Mutations in a minibinder designed against a bacterial nucleotidyltransferase family protein

The target is a bacterial nucleotidyltransferase family protein.

Target sequence: MHIYAFGSVCRGEVDSFSDVDLLAIVNGRDERFNPKDYSIYSYARINELWEQGNPFAWHLFLESKLIYSPDSSDYLRSLGEPNAYKSGLADCKKFREIFLSAKKSIETSDLTEIFDLSSVFLAIRNFATCYSLFNNIRPDFSRNSARKIVVHSIPIDDLTYELLERARVLCTRGVGELLNSNDIDKVKNMLDKIDSWMEEIINIIIGDEYE

Starting binder sequence: MKEEIKKYAEYLSKYFPDFKKLLEELEKAGDDEEKIKEVAKKAIDLASELSEKLQNALFQGNIDVGKKGVDIEELEFVMEMINAVRDLISLLRQ

Predicted complex (target, then binder):
Amino acid sequence: MHIYAFGSVCRGEVDSFSDVDLLAIVNGRDERFNPKDYSIYSYARINELWEQGNPFAWHLFLESKLIYSPDSSDYLRSLGEPNAYKSGLADCKKFREIFLSAKKSIETSDLTEIFDLSSVFLAIRNFATCYSLFNNIRPDFSRNSARKIVVHSIPIDDLTYELLERARVLCTRGVGELLNSNDIDKVKNMLDKIDSWMEEIINIIIGDEYE
Amino acid sequence: MKEEIKKYAEYLSKYFPDFKKLLEELEKAGDDEEKIKEVAKKAIDLASELSEKLQNALFQGNIDVGKKGVDIEELEFVMEMINAVRDLISLLRQ
Repeated sequence: MHIYAFGSVCRGEVDSFSDVDLLAIVNGRDERFNPKDYSIYSYARINELWEQGNPFAWHLFLESKLIYSPDSSDYLRSLGEPNAYKSGLADCKKFREIFLSAKKSIETSDLTEIFDLSSVFLAIRNFATCYSLFNNIRPDFSRNSARKIVVHSIPIDDLTYELLERARVLCTRGVGELLNSNDIDKVKNMLDKIDSWMEEIINIIIGDEYE
Repeated sequence: MKEEIKKYAEYLSKYFPDFKKLLEELEKAGDDEEKIKEVAKKAIDLASELSEKLQNALFQGNIDVGKKGVDIEELEFVMEMINAVRDLISLLRQ
């Protein structure tokens, strides 16, 4: 098997609370690795992701570090650069679908607001990461991916973006300052603008693919 | 409450093992309303944690729905799971 760290640890963005993303590449079933602690892949599946030019292959290529190798070989390095990312349109559309579902939910019910805002944030982040890979200027896998798009950054202020990030941390980790009704309304009022931004980016992708 | 938690936890436990432990706690609660409420809070916490896991699975290409004998596209599966989680949270907060 091979074990890698990836993401923020490799960017030098480590905090003291072990938010370390770990990859285990295994042959077949391997009960030593808990799915709560590791992203677990077969060697065959890793090869498929490299062939597809999948965003995760690009993440690992750009932002991973070998932790363990049975023979000191670096398997991911041996694969070289992933194939070109070709699924930008399809992937951006997928994350917009998730965004729209969460938007519809929070507009029609107040029972799941934090879960919906967490889904909104994650969809925005993943959408922007996919666009950064499509644009191929500077792939960005961070929580700030949507703010780092040079020409077409997400058109909301820092406070609104931070409220979305906070909702995600509250939802997925159960920590942080609660959002009050005014905070939630502020974000809800911007959801149409965010949808228009996603549509604009998708139209740019469509234009580039046919020009 | 108890029957609804059981319904969703049985469905989700097919893909997320933490819901198996939740089902065991629900059975031990019997008809004790206060223990059922404690299980409901845990169910909400587990369901809330899935928001990131579900999108990560789609984003990272680590969804294996076709090998379970189900012919569902990855997006459709992720959306189905998100809706199931949302329904559980909504039900428990009514």

All structures and binding effects described here are computed predictions, not measurements.

The binder mutant L58I/F59Y/R86Q/S90P ranks far lower than the starting sequence and yields no reliable pose. Binder Phe59 originally sits among target Pro55, Phe95 and Cys130, and binder Arg86 pairs with target Asp116. An added hydroxyl, a lost charge or a proline in helix 4 could each be responsible.

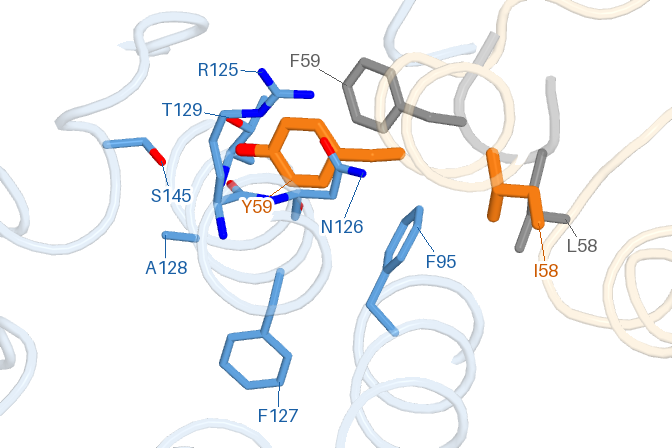
F59Y and L58I overlaid on the earlier pose near target Phe95 and Asn126, with old side chains gray, new ones orange and target residues blue. The close-ups each come from a single predicted structure, whose polar contacts are dashed; the description keeps to bonds found in a majority of the models.

Q60M/N62D ranks level with the parent sequence, meaning the best design so far, and is not retained. Binder Met60 still touches target Phe56, while its backbone hydrogen bond moves from target Tyr41 to Arg45. Binder Asp62 trades packing on Tyr41 for a salt bridge with Arg45, apparently an even exchange.

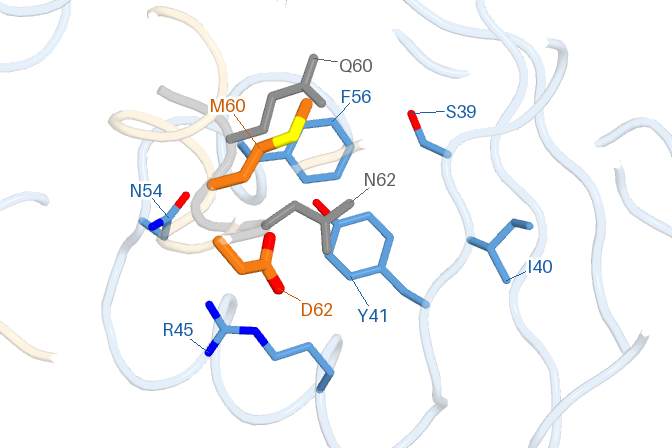
Q60M and N62D with target Tyr41, Arg45 and Phe56.

E52D/I82M/N83F/I89V is computed to be strongly unfavorable, and its placement is uncertain. In the parent, binder Glu52 reaches target Arg125 and Arg168, while binder Ile82 and Ile89 lie against target Phe115. Aspartate may be too short to reach those arginines, although the other mutations may contribute.

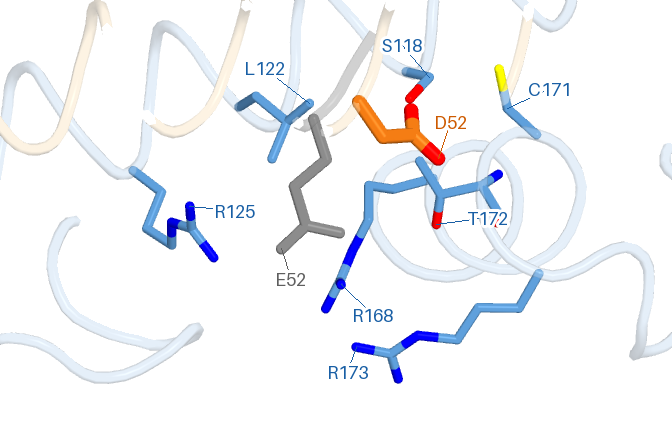
E52D overlaid on the earlier pose near target Arg125 and Arg168.

L75D/V78I ranks lower. In helix 4, binder Leu75 covers target Lys94, Glu97 and Ile98, whereas Asp75 keeps only Lys94, now with a salt bridge. Binder Ile78 makes no stable contact, and binder Ile82 leaves target Phe115. The new ion pair probably does not repay the lost nonpolar packing.

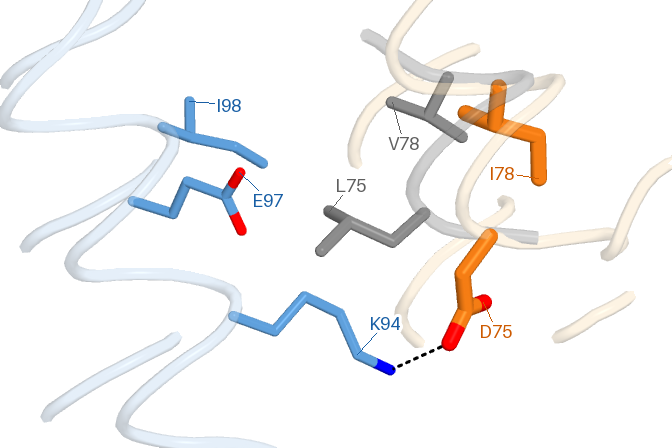
L75D and V78I with target Lys94, Glu97 and Ile98.

E49D/E52R/L75F/I82Q is far inferior by the score. The binder adopts a different pose, with its Asp49 against target Thr112 and its residues 52, 75 and 82 making no lasting contact. Placing an arginine where glutamate faced the target's arginines plausibly repels the binder from its original position.

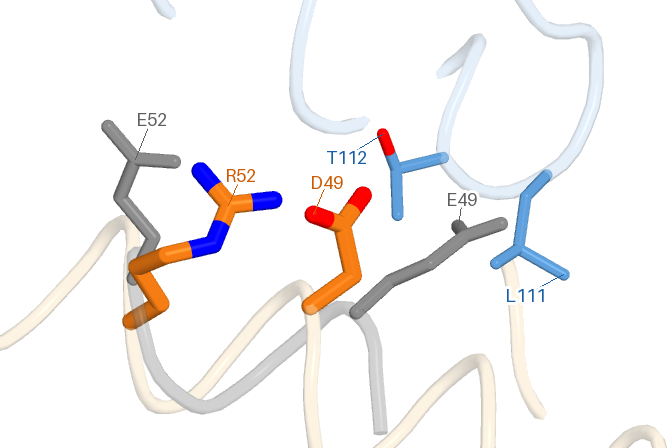
E52R and E49D near target Leu111 and Thr112, with the old binder overlaid on the new pose.

D18V/E49V/Q55E/Q60K also ranks far lower, with no dependable pose. Binder Asp18 had paired with target Lys36, and binder Gln55 had rested on target Ile98 and Leu122 while hydrogen bonding to the backbone of target Ser119 and Ala123. Burying a glutamate there would likely be costly, though this mutation is not tested alone.

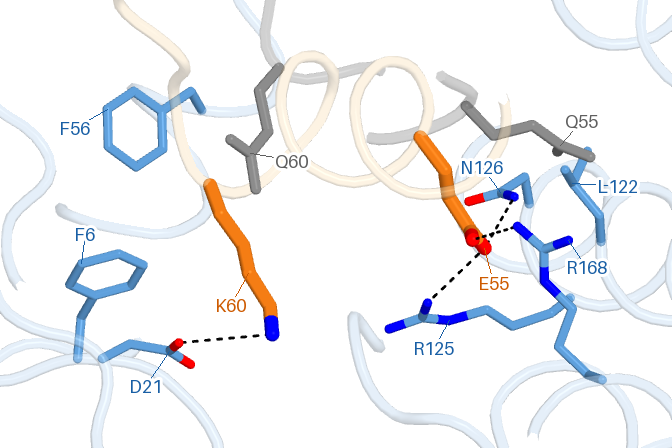
Q55E and Q60K with target Phe6, Phe56, Leu122 and Asn126.

F59L/Q60R, at the end of helix 3, is computed to be favorable and becomes the parent sequence. Binder Leu59 keeps target Pro55 and Phe95 but gives up the phenylalanine's other contacts, including Asn126 and Cys130. Binder Arg60 retains target Phe56 and the backbone hydrogen bond to Tyr41, and also reaches target Phe6. Leucine may fit more easily, or the long arginine may add useful packing against the aromatic rings.

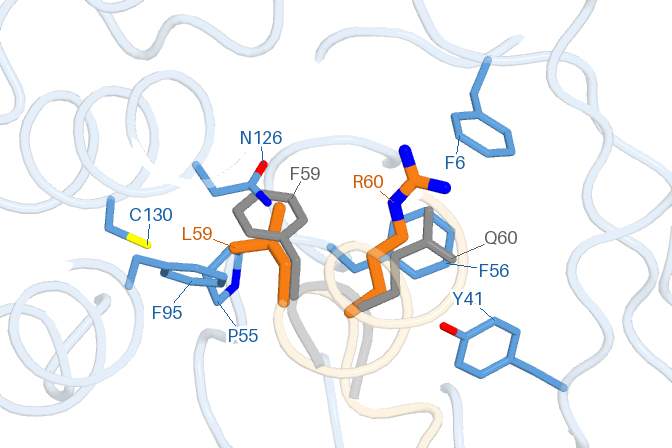
F59L and Q60R with target Phe6, Tyr41, Pro55, Phe56 and Phe95.

D45V/L75F leaves the ranking essentially unchanged, so the parent stays. Binder residue 45 has no stable target contact in either form, and binder Phe75 covers target Lys94, Glu97 and Ile98 as leucine does. This patch seems to accept either large nonpolar side chain.

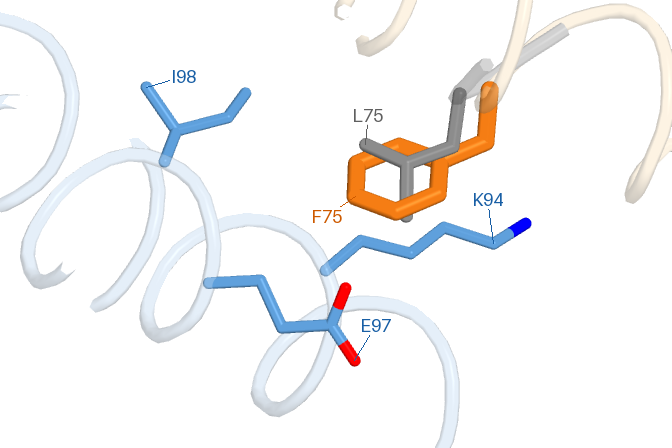
L75F with target Lys94, Glu97 and Ile98.

S48D/I89L is computed to be strongly unfavorable and gives no well-defined complex. The parent's Ser48 lies against target Cys171, and its Ile89 against target Thr112 and Phe115. A larger, charged residue may not fit beside the cysteine, but an effect of the differently branched leucine cannot be excluded.

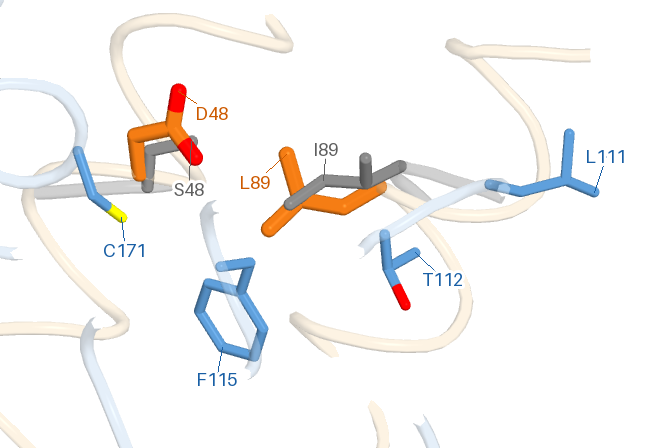
I89L and S48D overlaid on the earlier pose near target Thr112, Phe115 and Cys171.

D18E/S51G/E52K/R60M ranks far below the parent, without a reliable pose. Binder Glu52 had formed salt bridges with target Arg125, Arg168 and Arg173, so lysine is expected to be repelled. Glycine also removes the side chain of binder Ser51 from target Phe115 and may loosen helix 3. Met60, tolerated earlier, is a less likely cause.

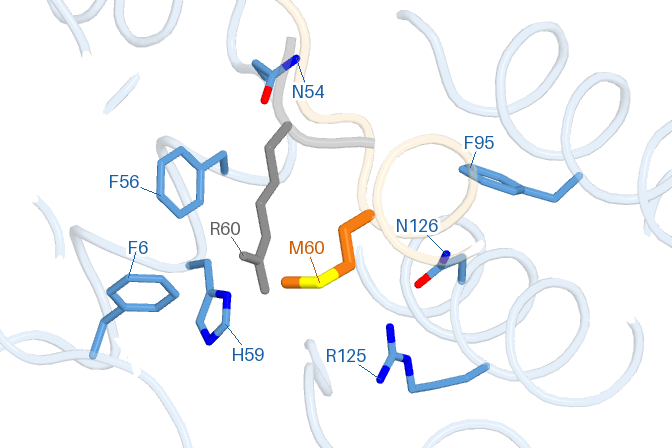
R60M overlaid on the earlier pose near target Phe6 and Phe56.

D18E/Q55I/I89V/S90G is superior by the score and is carried forward as the parent sequence. Binder Ile55 loses the glutamine's hydrogen bonds to the target backbone but fits among target Phe95, Ile98, Ser119 and Leu122. Its own backbone hydrogen bonds to target Asn126, which binder Asn56 and Leu59 now also contact. The other mutations shed contacts: binder Glu18 leaves target Lys36, Val89 keeps Thr112 but not Phe115, and Gly90 only grazes the target. Better filling of a largely nonpolar pocket by Ile55 is thus a plausible, though not isolated, explanation.

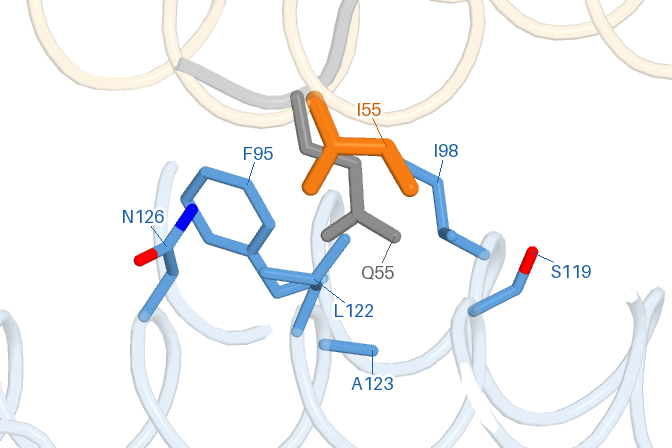
Q55I with target Phe95, Ile98, Ser119, Leu122 and Asn126.

L59V/M79A ranks much lower, and its pose cannot be assigned with confidence. Both mutations shorten contacting side chains, binder Leu59 against target Pro55, Phe95 and Asn126, and binder Met79 against target Glu97. Valine may fall short of a pocket that leucine and phenylalanine both reach.

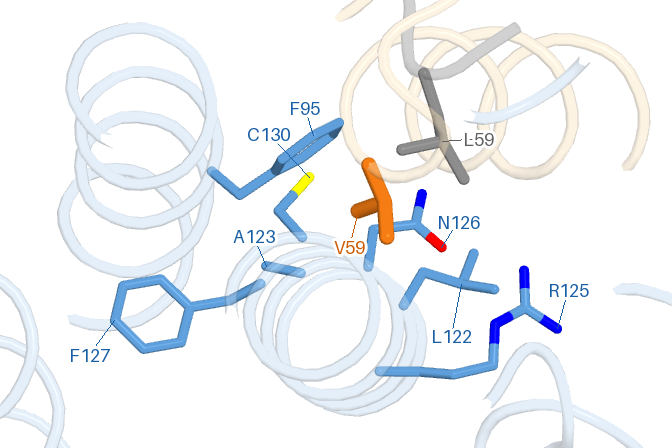
L59V overlaid on the earlier pose near target Phe95 and Asn126.

R60Y/I82V is inferior by the score. Binder Tyr60 keeps target Phe56, adds Pro55 and hydrogen bonds to target His59, but loses Phe6 and the backbone bond to Tyr41. Binder Val82 still meets target Phe115, with a smaller side chain. Either change could account for the decline.

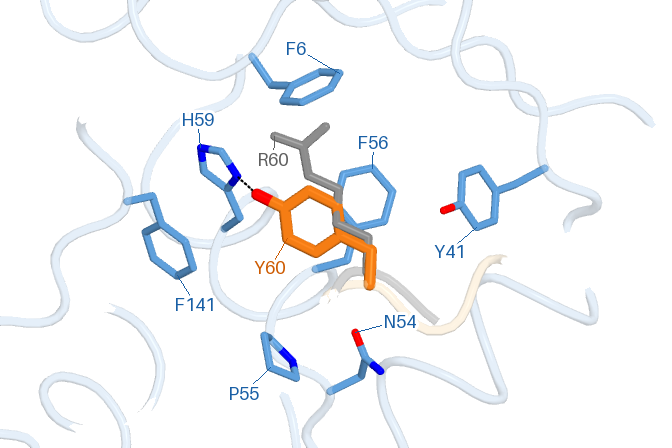
R60Y with target Phe6, Tyr41, Pro55, Phe56 and His59.

V85K/G90S is computed to be unfavorable. Binder Lys85 touches target Phe115 as valine does, and binder Ser90 only brushes target Leu111. Contacts shift elsewhere, with binder Ser48 leaving target Cys171 and binder Ile55 leaving target Ser119. A charge beside the nonpolar patch may unsettle the fit, but the local contacts do not establish this.

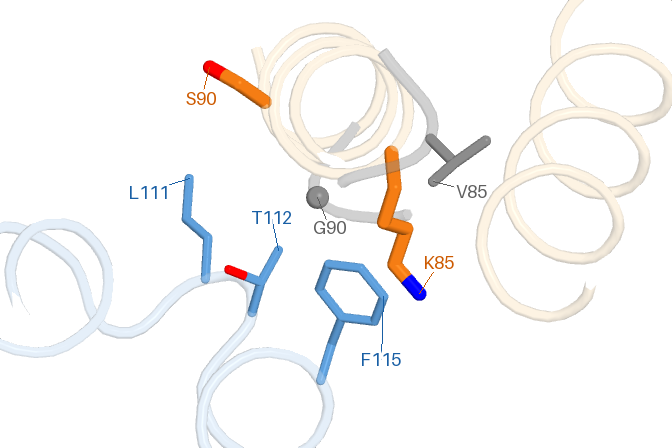
V85K and G90S with target Leu111, Thr112 and Phe115.

E52F/I55F/L59P/V78F ranks far lower and has no credible pose. It removes the salt bridge between binder Glu52 and target Arg168, puts a bulky ring in the pocket occupied by binder Ile55, and introduces proline into helix 3. Any of these could disrupt the interface.

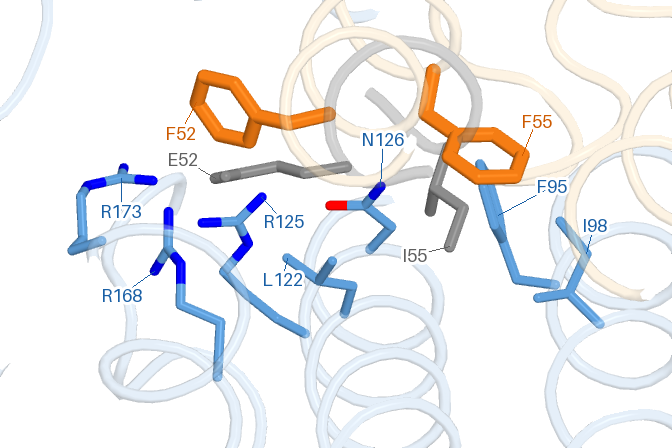
I55F and E52F overlaid on the earlier pose near target Phe95, Leu122 and Arg168.

L58M/V78F/N83S/V89I is inferior by the score. Binder Met58 extends from target Phe95 to Lys94 and Ile98, and binder Ile89 regains target Phe115. Binder Phe78 and Ser83 make no persistent contact, and binder Met79 takes over from Leu75 on target Ile98. These contacts do not readily explain the lower rank.

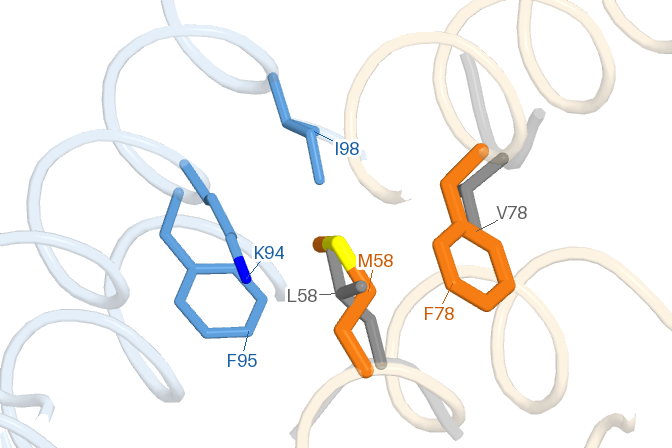
L58M and V78F with target Lys94, Phe95 and Ile98.

The best design overall carries D18E, Q55I, F59L, Q60R, I89V and S90G. It ranks higher than the starting sequence, and its interface is predicted with confidence.

Final binder sequence: MKEEIKKYAEYLSKYFPEFKKLLEELEKAGDDEEKIKEVAKKAIDLASELSEKLINALLRGNIDVGKKGVDIEELEFVMEMINAVRDLVGLLRQ

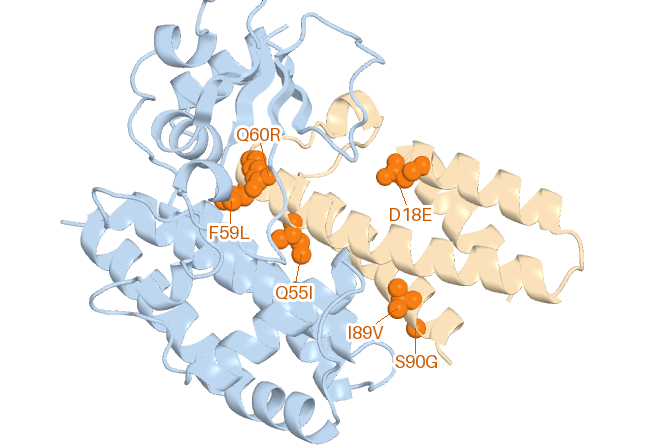
The final complex, with the target pale blue, the binder pale orange and side chains that differ from the start as orange spheres.

The predictions favor a binder whose helix 3 presents aliphatic side chains, Ile55, Leu58 and Leu59, to the target surface formed by Pro55, Phe95, Ile98 and Leu122. They also favor binder Glu52 facing target Arg168, small residues at binder positions 48 and 51, and binder Arg60 against target Phe6 and Phe56. On helix 4, they favor leucine or phenylalanine at position 75, nonpolar Ile82 and Val85 on target Phe115, and Arg86 paired with target Asp116.

The predictions argue against replacing binder Glu52, against charges at positions 48, 55, 75 or 85, against shortening position 59 below leucine, and against prolines within the contacting helices. Because every mutant combines several mutations, these preferences for individual positions remain inferences.